The target is the ubiquinol-cytochrome C chaperone from Pseudomonadota, possibly a single domain of it.

Target sequence: MLQWFRRRTQAARRAEELYGSVVTAARHPAFYRDMGAPDTPEGRFEMIALHLFLLLEGIRLQATAETELAQHTIEAFVTDMDDCMREMGVGDMAVAKKVKRAAAAFYERAAVYRTGLAARGTDLEDGLLKYVFAGAAGRKGAPAHDGAARLARYMRAAADLSSKEPFDKLVARGDLGRLLNSSGAEVSS

Starting minibinder: MSEEKLTKEEGKERYREKVEELKEAIKKGISREAFASFFWELAKIAMQFLDDPEFKEFLFSELDSI

Co-folded model of the target and the binder:
Amino acid sequence: MLQWFRRRTQAARRAEELYGSVVTAARHPAFYRDMGAPDTPEGRFEMIALHLFLLLEGIRLQATAETELAQHTIEAFVTDMDDCMREMGVGDMAVAKKVKRAAAAFYERAAVYRTGLAARGTDLEDGLLKYVFAGAAGRKGAPAHDGAARLARYMRAAADLSSKEPFDKLVARGDLGRLLNSSGAEVSS
Amino acid sequence: MSEEKLTKEEGKERYREKVEELKEAIKKGISREAFASFFWELAKIAMQFLDDPEFKEFLFSELDSI
Repeated sequence: MLQWFRRRTQAARRAEELYGSVVTAARHPAFYRDMGAPDTPEGRFEMIALHLFLLLEGIRLQATAETELAQHTIEAFVTDMDDCMREMGVGDMAVAKKVKRAAAAFYERAAVYRTGLAARGTDLEDGLLKYVFAGAAGRKGAPAHDGAARLARYMRAAADLSSKEPFDKLVARGDLGRLLNSSGAEVSS
Repeated sequence: MSEEKLTKEEGKERYREKVEELKEAIKKGISREAFASFFWELAKIAMQFLDDPEFKEFLFSELDSI
């Protein structure tokens, strides 16, 4: 019983800390103000999904399993996705539909992000344009394309740090925020 | 996680088993916590094989069975 209580207390604290780190990173004003990500439930979902991918990919690449830490983050993410789906008018969906939609959405994005991070072309930018900027096309140089390019630069740098350091440590030290300031050595501004 | 480095066929088997467990849990009235735990279990497997187009098609096929 004491061990169960200690485990539950640690689980709640770890879930709060880890998910808070993902949300904190995802909520940075620069994504919305400077890069033009939509400040809507859909855009906020995309930013959280992007940062959850960075967390999970970092764990995979480091081969240091913080399994309990990752698990509690996923559980908090799923709760947040459920809330986001209700805001988008999905309402009281059956659990099966929520799992199916959540898994499909995340796998689709994760596959594109992983492939795009490994490639030299514009695959990452194209994926970000599709998911984060709702496929806002328009010609090269349009605000959405500039935002996608800037987000891709951030994502590449963040993925590099995330492969070397625990994600929650990067967030707590402000390392990801500094990427937005220094990568935003915003050549265009 | 002793099973972290799965072969593709082991991954498919484990994923399918988890989907069947999830289907049974849904029939019995799955809680939000159990739902999130199943999502984590499925994601752990899926993330190992995202680079494999065949495995990705398998993932979507299994999800459709839910």

Nothing here was measured: all structures and outcomes are computed predictions.

In the first trial, valine in place of the binder's Ile26 (helix 1) and glutamate in place of its Met47 (helix 2) together reduce predicted binding. The mutations shorten one nonpolar side chain and swap another for a charged one. Neither the start nor the variant is placed reliably on the target, so contacts cannot explain the drop. The start remains the running best.

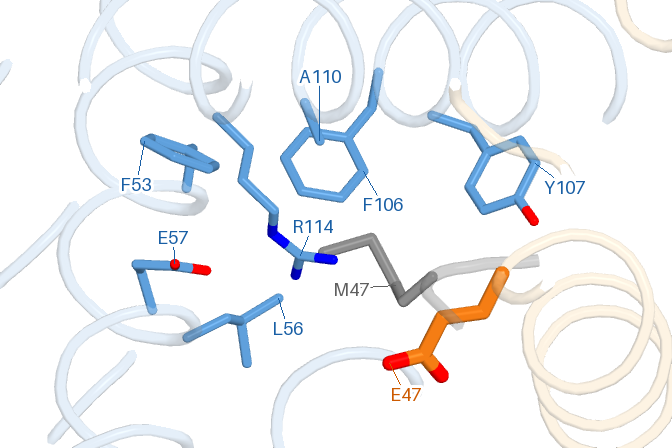
Glutamate (orange) in place of Met47 (gray), with target residues in blue, including Phe53, Leu56, Glu57 and Arg114. These views use one predicted model apiece and draw its polar contacts as dashes; the text follows the consensus of the predictions, so the two can differ.

The next variant has leucine in place of both Arg32 (helix 2) and Asp64 (helix 3), and it is predicted to be the weaker binder. Trading two charges for hydrophobic groups leaves its position on the target unresolved, and both mutations are dropped.

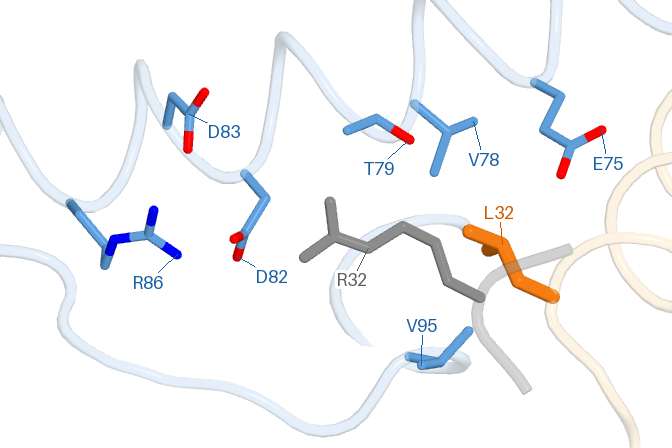
Leucine in place of Arg32, with target Asp82, Asp83 and Arg86.

Given tyrosine in place of both Leu22 (helix 1) and Asp51 (the loop after helix 2), the variant is expected to fall short of the running best. The two added rings produce no dependable docking arrangement from which to read a cause.

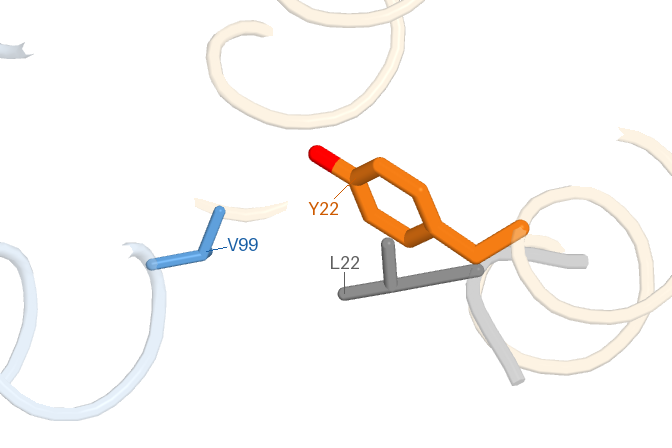
Tyrosine in place of Leu22, with target Val99.

Helix 1 is next modified with glutamine in place of Tyr15 and methionine in place of Leu22, and predicted affinity falls. Both new side chains are flexible, but with the docking still uncertain, the loss cannot be traced to either.

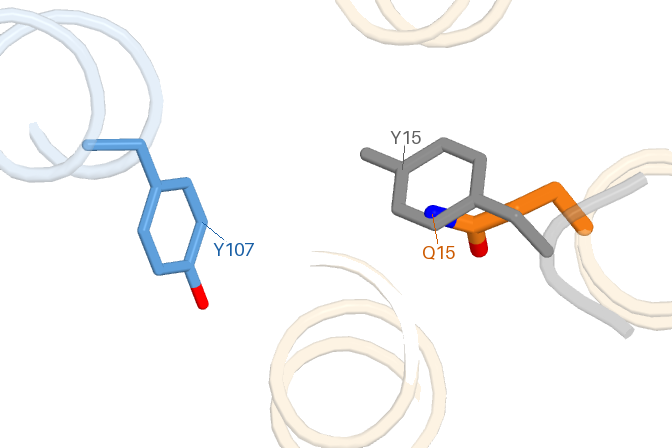
Glutamine in place of Tyr15, with target Tyr107.

With tyrosine in place of Leu50, in the loop after helix 2, the modelled complex weakens. This mutation comes alone, so leucine is preferred over the larger ring in this background, although there are no trustworthy contacts to show why.

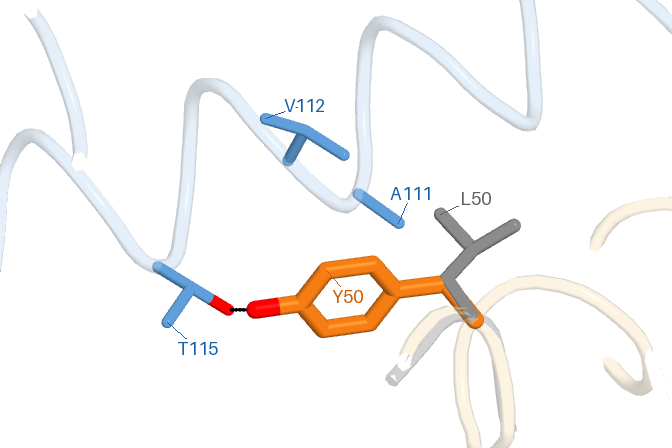
Tyrosine in place of Leu50, with the old binder laid onto the new pose and target Ala111, Val112 and Thr115.

For the variant with leucine in place of Phe39 (helix 2) and tyrosine in place of Asp51, binding is expected to decrease. Again no clear interface emerges. Tyr51 has now appeared in two weaker variants, but never alone, so it cannot be singled out. The start is still the running best.

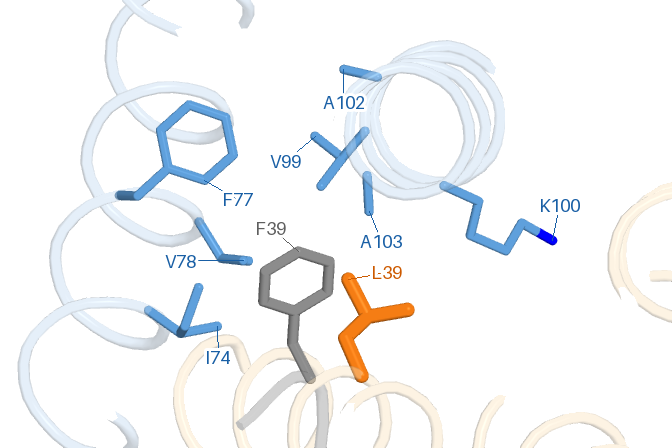
Leucine in place of Phe39, with target Ile74, Val78, Ala102 and Ala103.

Phenylalanine in place of Leu42 (helix 2) and leucine in place of the C-terminal Ile66 boost predicted binding greatly. Where the start had no well-defined interface, there now is one. Phe42 rests against target Val99 and makes a backbone hydrogen bond with target Tyr107, while Leu66 just grazes target Ala96 and Val99. Both side chains suit these nonpolar neighbors, and a better fit may be what settles the binder, though their contributions cannot be separated. Both are carried forward.

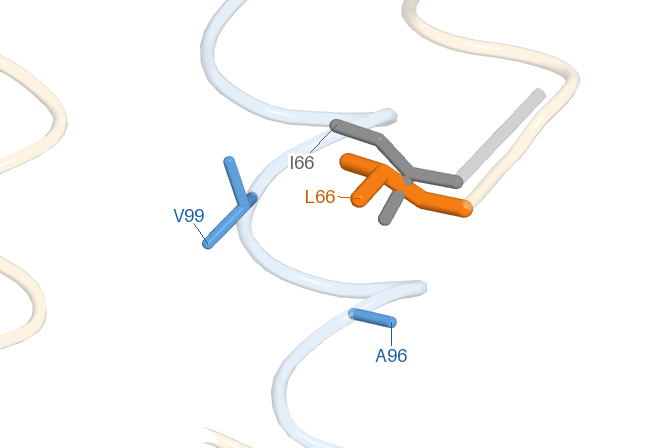
Leucine in place of Ile66, with target Ala96 and Val99.

Built from this new running best, the variant with lysine in place of Leu50 and tryptophan in place of Asp64 is predicted to be much the weaker binder. Leu50 had been lying against target Ala110, Ala111 and Arg114, and Asp64 had a salt bridge to target Lys100. Lysine would bring a positive charge near that arginine, and tryptophan cannot form a salt bridge. Either change could explain why the variant no longer docks reliably.

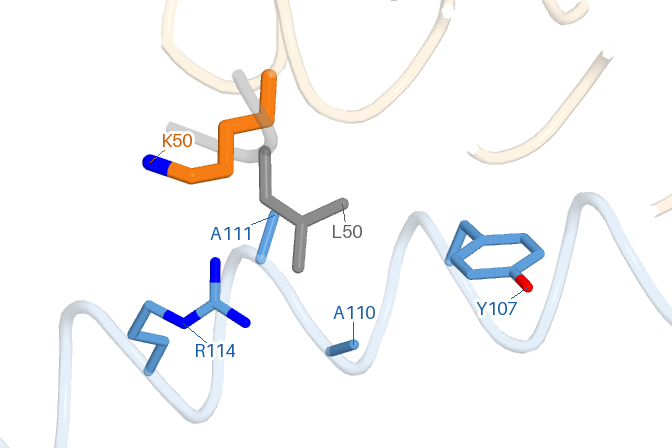
Lysine in place of Leu50, with target Tyr107, Ala110, Ala111 and Arg114.

Given methionine in place of Phe39 and proline in place of Asp51, the variant is expected to fall far short of the running best. Phe39 had nestled among target Val78, Ala102, Ala103 and Phe106, whereas Asp51 only brushed target Arg114 and Thr115. The defined interface disappears. Methionine, like leucine earlier, may fill this hydrophobic site less well than a flat ring, but proline could also distort the loop.

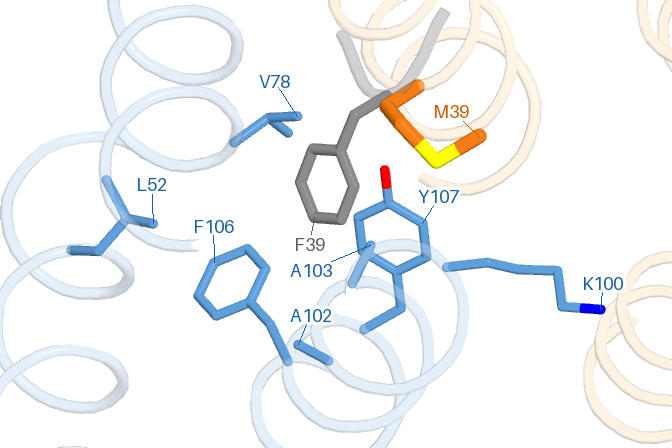
Methionine in place of Phe39, with target Val78, Ala102, Ala103 and Phe106.

The binder is then modified with lysine in place of Leu66, and its predicted affinity falls sharply. Leucine made only glancing contact with target Ala96 and Val99, yet this single mutation leaves the docking uncertain. A charge is probably unwelcome beside those nonpolar residues and the nearby target Lys100. A lightly engaged position is not necessarily free to vary.

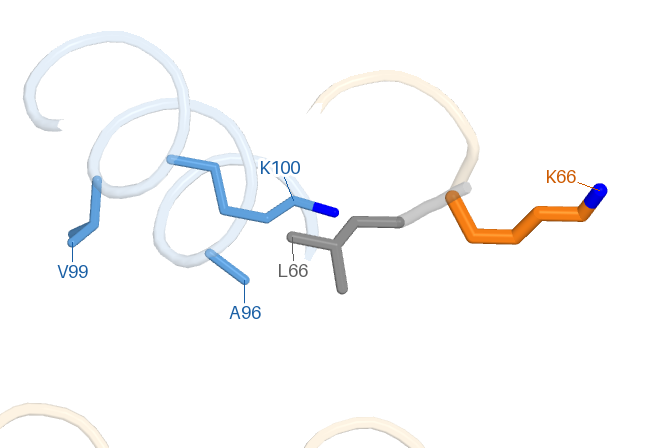
Lysine in place of Leu66, with target Ala96, Val99 and Lys100.

Owing to phenylalanine in place of Trp40, in helix 2, the modelled complex strengthens. Tryptophan contacted target Gln71 and Ile74, and phenylalanine keeps both while adding target Leu56. Elsewhere, binder Ala43 meets target Phe106, binder Phe60 meets target Glu108, and binder Leu50 gains a backbone hydrogen bond with target Tyr107. These scattered gains suggest that the smaller ring lets the whole binder sit more snugly. Phe40 joins the running best.

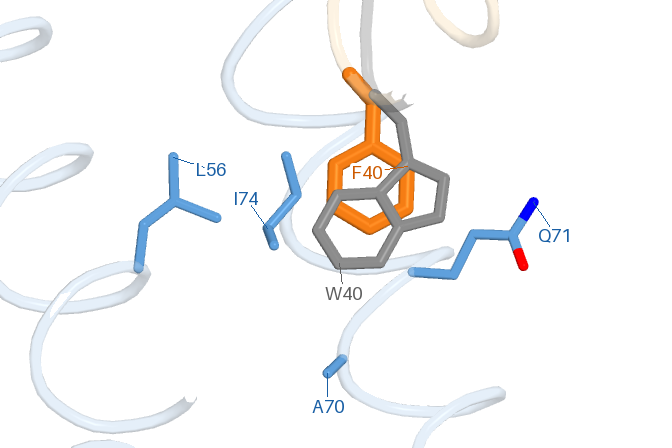
Phenylalanine in place of Trp40, with target Leu56, Gln71 and Ile74.

Once serine in place of Ala34 and asparagine in place of Met47 are introduced into helix 2, binding is expected to decrease steeply. Position 34 has no consistent contact with the target either way. Met47 had leaned on target Phe53, Leu56, Glu57 and Phe106, and Asn47 retains only the backbone hydrogen bond with target Arg114. The lost packing may matter, but so may serine, which favors helices less than alanine does. This pair cannot distinguish the two.

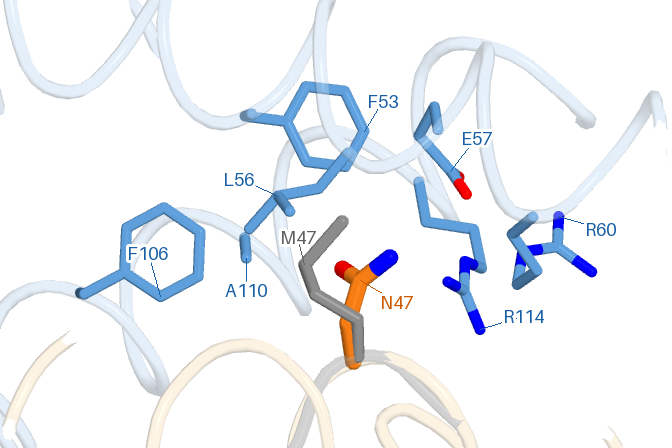
Asparagine in place of Met47, with target Phe53, Leu56, Glu57, Phe106 and Arg114.

In this binder, lysine in place of Met47 greatly reduces predicted binding. Methionine's packing and backbone hydrogen bond give way to an arrangement too uncertain to interpret. Although target Glu57 offers an opposite charge, the site is partly hydrophobic and flanked by target Arg60 and Arg114, which plausibly makes it a poor home for a long, positive side chain.

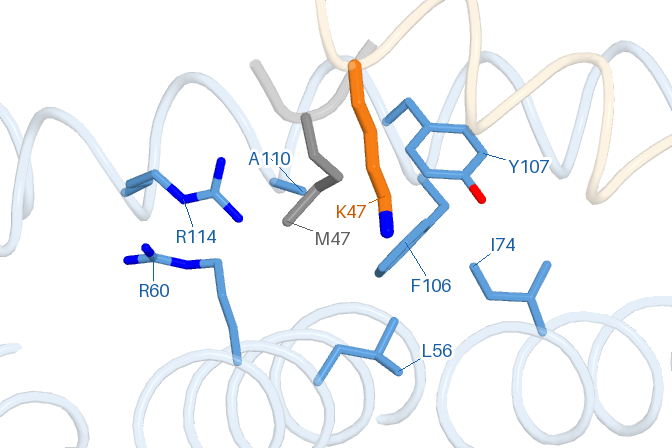
Lysine in place of Met47, with target Leu56, Arg60, Phe106 and Arg114.

Another variant of the running best carries asparagine in place of Met47 and glutamate in place of Gln48, and it is predicted to be the stronger binder. This time Asn47 contacts target Leu56 and hydrogen-bonds to target Glu57, while keeping the backbone bond with target Arg114. Gln48 had no lasting contact, whereas Glu48 lightly touches the oppositely charged target Arg60.

The rest of the interface shifts too. Binder Phe42 moves from target Val99 to Ala103 and Tyr107, and binder Phe38 takes up Val99. Binder Ile26 and Ala36 lose their packing against target Ala96 and Glu75, respectively. Since asparagine fared badly alongside Ser34, its value seems to depend on context, perhaps on whether its side-chain hydrogen bond can form. Both mutations are kept.

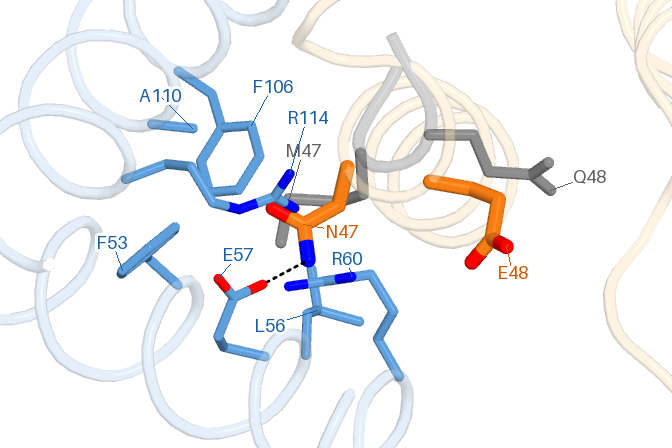
Asparagine in place of Met47 and glutamate in place of Gln48, with target Leu56, Glu57, Arg60 and Arg114.

Given histidine in place of Arg32 and serine in place of Ala36, both in helix 2, the variant is expected to surpass the running best. Arg32 formed salt bridges with target Asp82 and Asp83 but also lay near the like charge of target Arg86. His32 merely skims Asp82, and Ser36 touches target Val78 as faintly as alanine did. Binder Lys44 gains contact with target Leu56, while binder Phe42 loses target Tyr107. Relief of repulsion may outweigh the lost salt bridges, but the contacts do not settle this, and neither mutation is tested alone. Both are carried forward.

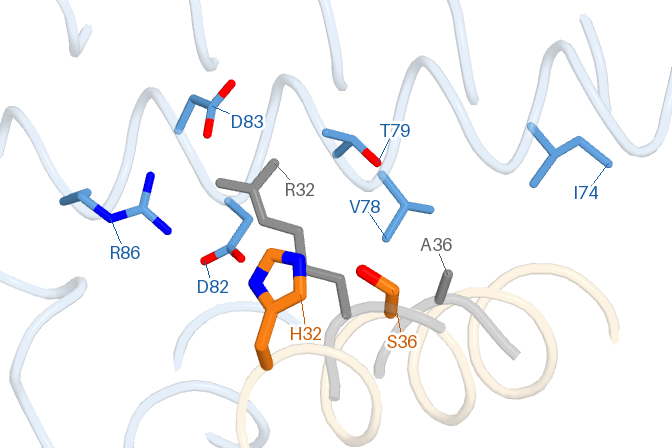
Histidine in place of Arg32 and serine in place of Ala36, with target Val78, Asp82, Asp83 and Arg86.

This variant is the best overall, with a well-defined modelled interface and far better predicted binding than the start. It carries His32, Ser36, Phe40, Phe42, Asn47, Glu48 and Leu66.

Final sequence: MSEEKLTKEEGKERYREKVEELKEAIKKGISHEAFSSFFFEFAKIANEFLDDPEFKEFLFSELDSL

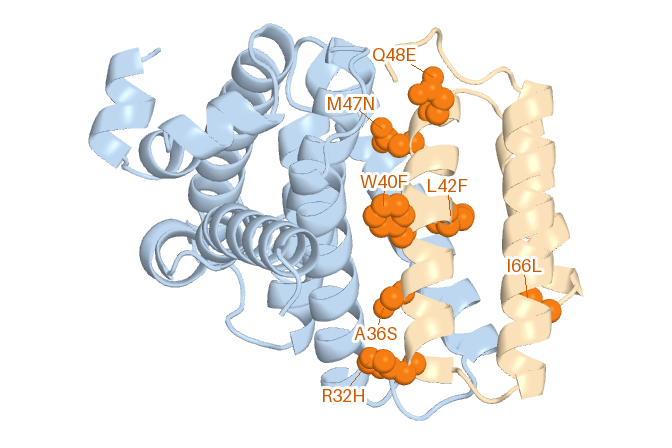
The final complex, with the target pale blue, the binder pale orange and side chains that differ from the start as orange spheres.

For this target, the predictions favor a binder that lays aromatic side chains across its largely nonpolar helical surface. On binder helix 2, Phe35 and Phe38 cover target Val99, Phe39 fits among target Val78, Met81, Ala102 and Phe106, and Phe42 covers target Ala103. At position 40, beside target Gln71, Ile74 and Glu75, phenylalanine is preferred to tryptophan. Around this core, binder Leu22 and Ile26 meet the target's Val95 to Val99 stretch, binder Leu50, Leu59 and Phe60 gather on target Tyr107, and binder Leu63 and Leu66 lie against target Lys100.

Polar partners complete the modelled interface: binder Lys44 pairs with target Glu66, binder Asp51 with target Arg114, and binder Asn47, accompanied by Glu48, with target Glu57. The predictions favor uncharged residues at binder position 47, either methionine or suitably supported asparagine. They argue most clearly against lysine at 47 or 66 and, in the starting background, tyrosine at 50. More tentatively, because the evidence comes from paired mutations, they discourage replacing Phe39 or Asp51, putting a charge at 50, or keeping Arg32 beside target Arg86.